Interviewer: What surface does this minibinder cover on its target, a YbjN domain-containing protein from Ferrimonas?

Designer: Mostly a face of beta strands and adjoining loops, mixing hydrophobic and charged side chains. All structures and binding outcomes here are computed, not measured.

Interviewer: The target sequence, possibly one domain of the protein, is: MKRWHWLLPCTLACGAVAQADTLIDASEPDTLVTLLQTHGEAVMDRDAVGDPLIIGQFQGAYYTISFYGCIRGHSCQDLMFNAAWENNGIELATINQWNSNNRYGKAFFDDVGDPTIEMAVNLNWGVSRDNFMDTVEWWFASMQKFSQEIGY

The starting binder, with three helices, is: ETIEEKLKKVQVFYNILKAILPDDDEDLLEFEKEADDAIENIDDDDEMLDFIHEKAKALILKKRR

The first round tries L61K. What happens?

Designer: It is predicted to impair binding severely. The binder's Leu61, in helix 3, rests against the target's Tyr62 and hydrogen-bonds to it through the backbone. With lysine, no reliable bound arrangement emerges, perhaps because a charge suits this hydrophobic spot poorly.

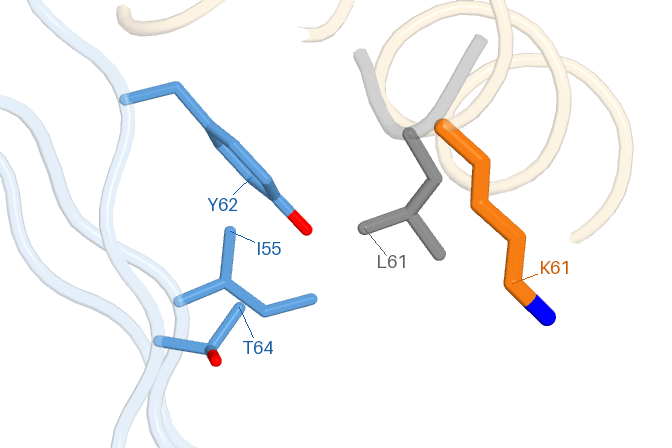
L61K near target Ile55, Tyr62 and Thr64, with the old side chain gray, the new one orange and target residues blue. Throughout, dashed lines are the polar contacts of just the one model drawn; the text follows the consensus of the predictions, so the two can differ.

Interviewer: What about K57E?

Designer: That is predicted to impair binding. Lys57, in helix 3, touches the target's Ile55, forms a salt bridge with its Asp45 and hydrogen-bonds to its Arg46 backbone. Glutamate would bring like charges together, which may explain why the placement becomes uncertain.

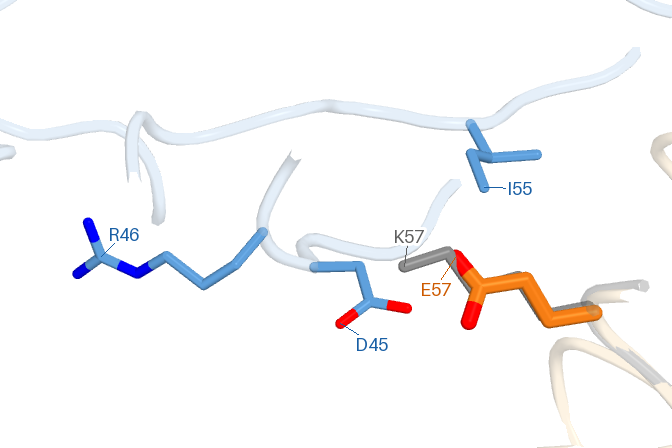
K57E near target Asp45, Arg46 and Ile55.

Interviewer: And I16T/D45V together?

Designer: The pair is predicted to impair binding greatly. Ile16, in helix 1, lies against the target's Glu41, Ile55 and Gln57, while the binder's own Asp45, in helix 3, has no lasting target contact. The variant has no dependable placement. Smaller, polar threonine could weaken the packing, but the two effects cannot be separated.

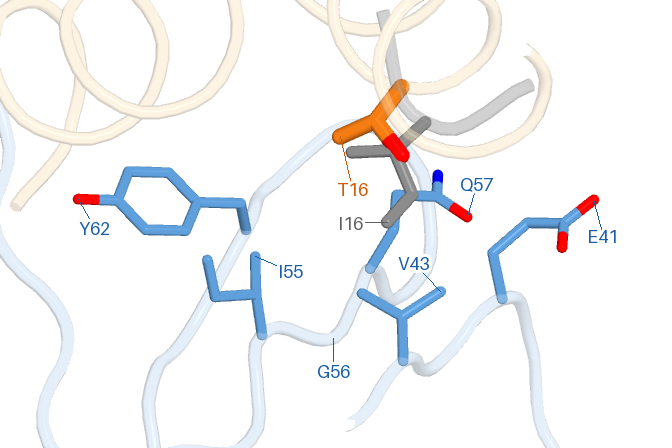
I16T near target Glu41, Ile55, Gln57 and Tyr62.

Interviewer: How does F31E fare?

Designer: It is predicted to impair binding sharply, leaving the docking unresolved. Phe31, in helix 2, has no consistent contact with the target, so the interface offers no explanation. The ring may support the binder's own fold.

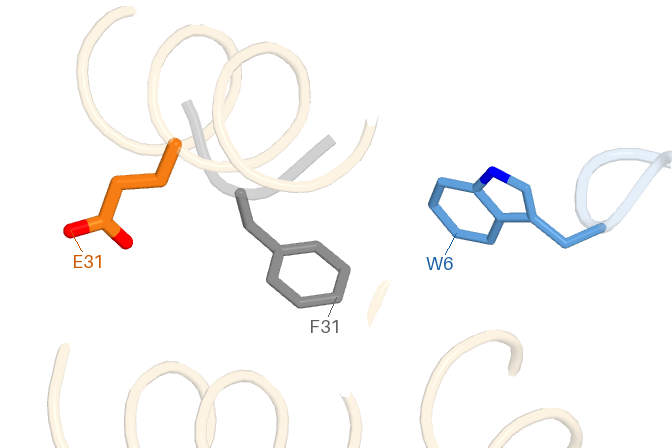
F31E, with the variant laid onto the earlier design's pose, and target Trp6.

Interviewer: And F31Y?

Designer: This too is predicted to impair binding, though less than glutamate. Again there is no target contact to lose and no trustworthy docking. If the ring is tucked between the binder's helices, even an added hydroxyl could be costly.

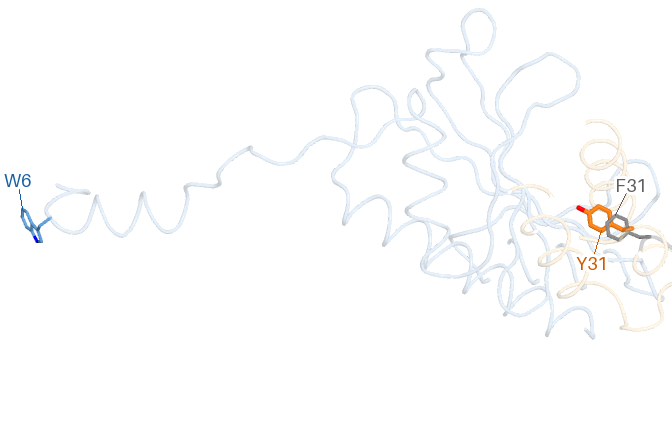
F31Y shown with target Trp6.

Interviewer: What comes of H53Q/L61N?

Designer: Together they are predicted to impair binding heavily. In helix 3, His53 hydrogen-bonds to the target's Asp45, and Leu61 meets its Tyr62. The variant cannot be placed reliably. A polar residue at 61 may be unwelcome, as lysine suggests, but either change could be responsible.

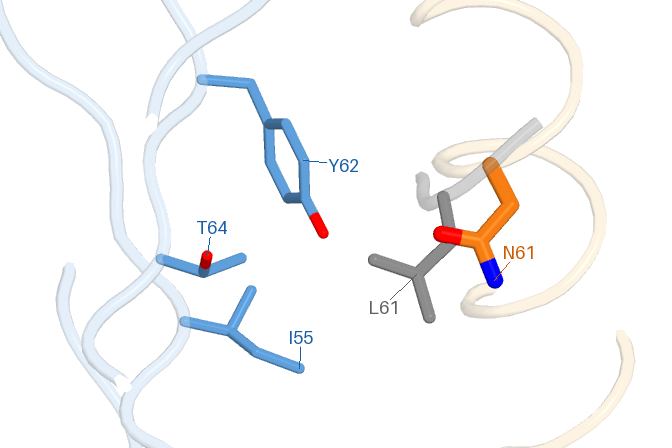
L61N near target Ile55, Tyr62 and Thr64.

Interviewer: What does A19D do?

Designer: It is predicted to impair binding. Ala19, in helix 1, sits against the target's Gln57. Aspartate leaves the arrangement uncertain, possibly because it adds bulk and negative charge not far from the target's Glu41.

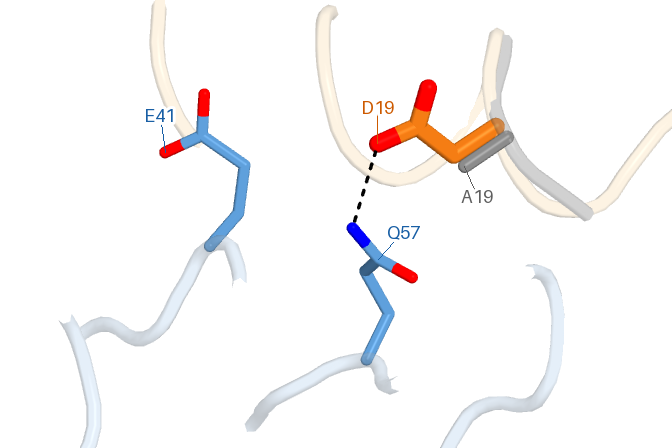
A19D near target Glu41 and Gln57.

Interviewer: How about R64Q?

Designer: It is predicted to improve binding. Arg64, in the binder's tail, touches the target's Tyr62 and Ala84 and forms a salt bridge with its Asp110. Glutamine gives those up and lies against the target's Trp85 as the binder repositions. The shorter, neutral side chain seems to allow a better fit. This becomes the best design so far.

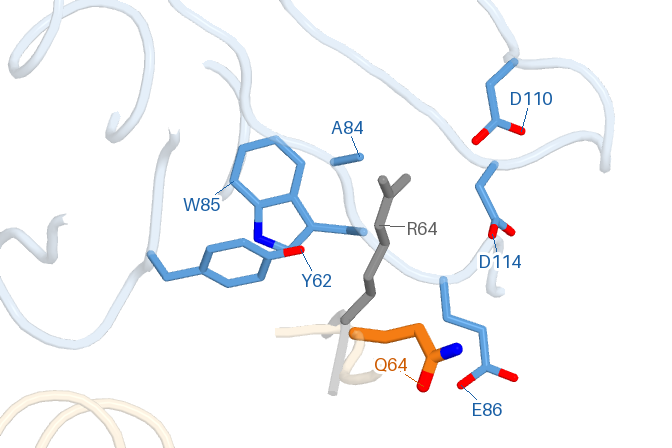
R64Q near target Tyr62, Ala84, Trp85 and Asp110.

Interviewer: Building on that, F13L/I20V?

Designer: The pair is predicted to improve binding greatly. Both sit in helix 1. Leu13 keeps phenylalanine's contacts with the target's Val43 and Ile55, but not with its Asp45. Val20, like isoleucine, covers the target's Gly60, Ala61 and Tyr62. Meanwhile the binder's Ile16 newly reaches target Gly56 and Tyr62. Smaller hydrophobic side chains may let the helix settle closer, though neither change can be credited alone. Both carry forward.

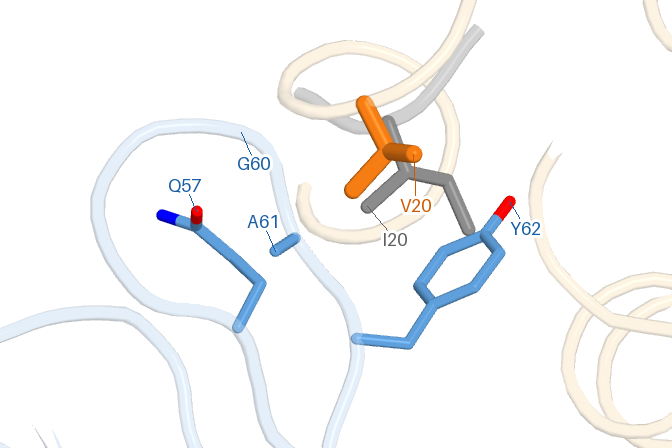
I20V near target Gln57, Gly60, Ala61 and Tyr62.

Interviewer: What happens with V12W?

Designer: It is predicted to impair binding badly. Val12, in helix 1, touches the target's Val43, and tryptophan extends to its Gln37 and Glu41 too. The binder's Arg65 gains a salt bridge to target Asp110, but its Lys9 loses a hydrogen bond to the target's Met44 backbone. The bulky ring probably disturbs how the helix sits.

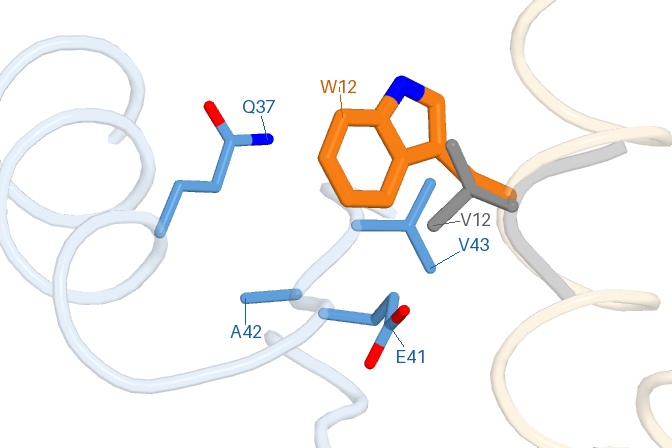
V12W near target Gln37, Glu41, Ala42 and Val43.

Interviewer: And L61F?

Designer: That is predicted to improve binding. In the best design so far, Leu61 only grazes the target's Thr64. Phenylalanine settles against both Thr64 and Ile55, and the binder's Gln64 gains packing and a backbone hydrogen bond with target Tyr152. The larger hydrophobic side chain appears to fill spare room, and it stays.

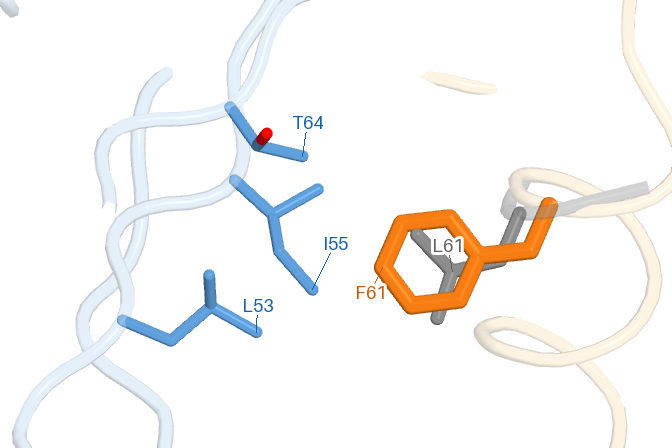
L61F near target Leu53, Ile55 and Thr64.

Interviewer: What about Q64R, restoring the arginine?

Designer: It is predicted to impair binding severely. By now Gln64 nestles among the target's Tyr62, Trp85 and Tyr152, with hydrogen bonds to Trp85, Tyr152 and the backbones of Gly60 and Glu86. Arginine keeps only Tyr62 and adds a hydrogen bond to target Asn82. The binder moves, and its Lys63 loses target Ala84, Trp85 and a salt bridge to Asp110. Arginine may be too long for glutamine's niche.

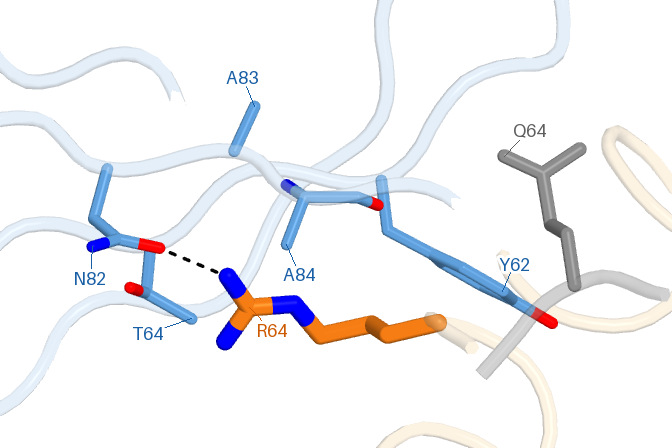
Q64R, with the old binder laid onto the new pose, near target Tyr62, Thr64, Asn82 and Ala84.

Interviewer: How does R65G turn out?

Designer: It is predicted to impair binding strongly. Arg65, at the binder's tip, leans on the target's Glu86, whereas glycine merely brushes Glu86 and Tyr152. The binder's Gln64 also loses its hold on Tyr152. Glycine's flexibility and missing side chain plausibly loosen the tail.

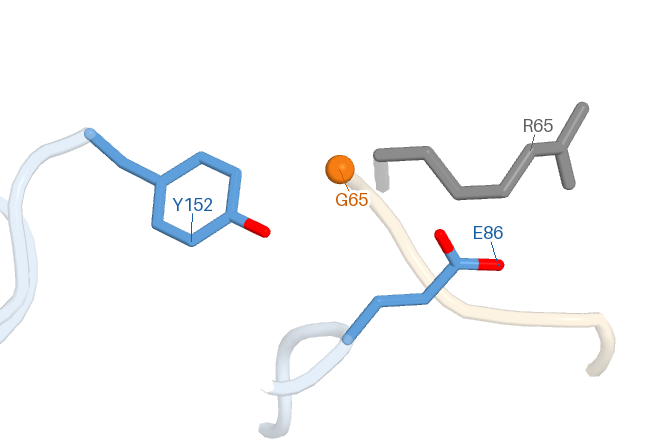
R65G near target Glu86 and Tyr152.

Interviewer: And H53L?

Designer: This change is predicted to impair binding. Leucine cannot replace the hydrogen bond from His53 to the target's Asp45, and finds no stable partner. The binder's Lys9 forms a salt bridge with that aspartate, but Lys9 and Lys57 lose their hydrogen bonds to the target backbone, and Gln64 stops resting against target Tyr152. Histidine seems to help hold these contacts in register.

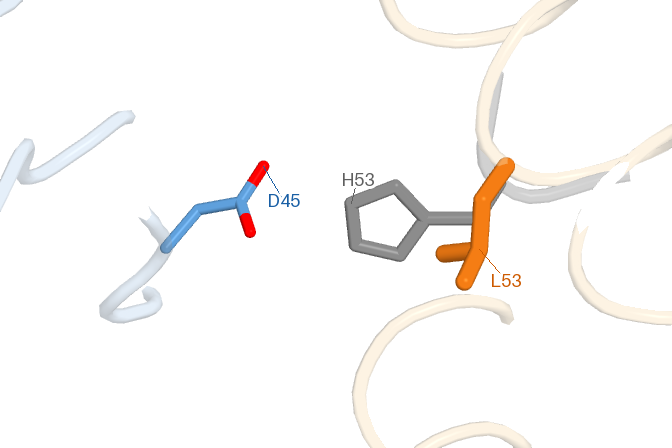
H53L near target Asp45.

Interviewer: What is the result of K9T/I16V?

Designer: The combination is predicted to impair binding drastically. In helix 1, Lys9 touches the target's Val43 and hydrogen-bonds to its Met44 backbone, while Ile16 spans target Glu41, Ile55, Gly56, Gln57 and Tyr62. No convincing complex emerges. Both replacements are shorter and may fall short of those partners, but their shares are unknown.

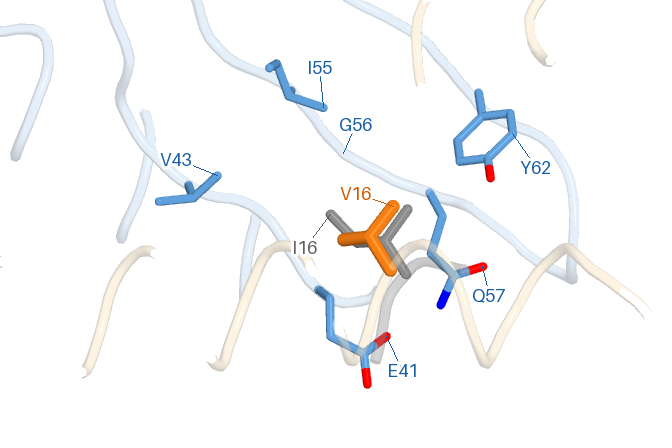
I16V near target Glu41, Ile55, Gly56, Gln57 and Tyr62.

Interviewer: And Q64M?

Designer: It is predicted to impair binding greatly. Methionine lies along the target's Tyr62, Tyr63 and Thr64 without glutamine's hydrogen bonds. The binder shifts, and its Lys63 again loses target Ala84, Trp85 and Asp110. Alongside arginine, this suggests that neither charge nor hydrophobicity substitutes for a neutral amide.

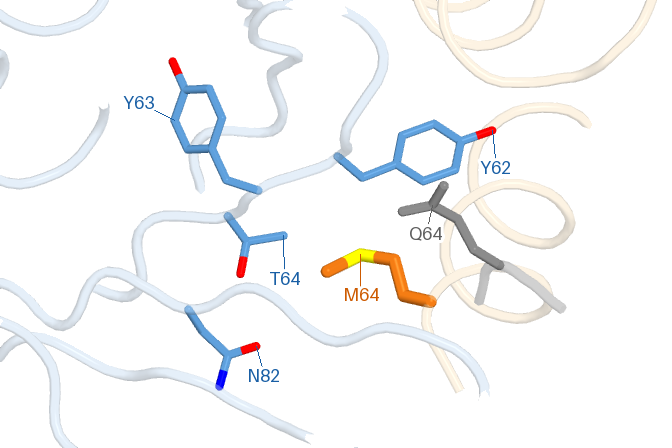
Q64M, with the old binder laid onto the new pose, near target Tyr62, Tyr63, Thr64 and Asn82.

Interviewer: Which design is best overall?

Designer: The one carrying F13L/I20V/L61F/R64Q. It is predicted to bind far better than the start, with a confidently modelled interface. Its sequence is: ETIEEKLKKVQVLYNILKAVLPDDDEDLLEFEKEADDAIENIDDDDEMLDFIHEKAKALIFKKQR

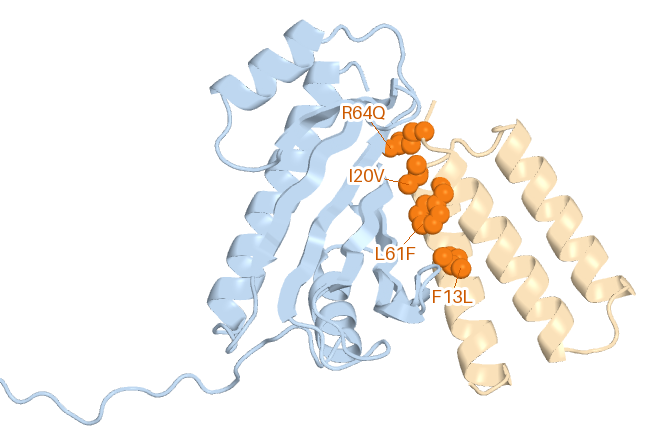
The whole final complex, with the target pale blue, the binder pale orange and side chains that differ from the start as orange spheres.

Interviewer: So what does this target want from a binder?

Designer: The predictions favor modest hydrophobic side chains along helix 1, namely Val12, Leu13, Ile16, Ala19 and Val20, covering the target from Val43 and Ile55 to Tyr62. In helix 3, Ile60 and the larger Phe61 extend that cover. Polar groups border it: His53 and positive Lys57 meet the target's Asp45, and Lys9 reaches its Met44 backbone. In the tail, the predictions favor Gln64 beside target Trp85, flanked by Lys63 at target Asp110 and Asp114, and Arg65 at target Glu86.

They disfavor great bulk at binder position 12, negative charge at 19 or 57, leucine at 53, lysine at 61, arginine or methionine at 64, and glycine at 65. They also favor keeping Phe31, although it makes no lasting contact with the target.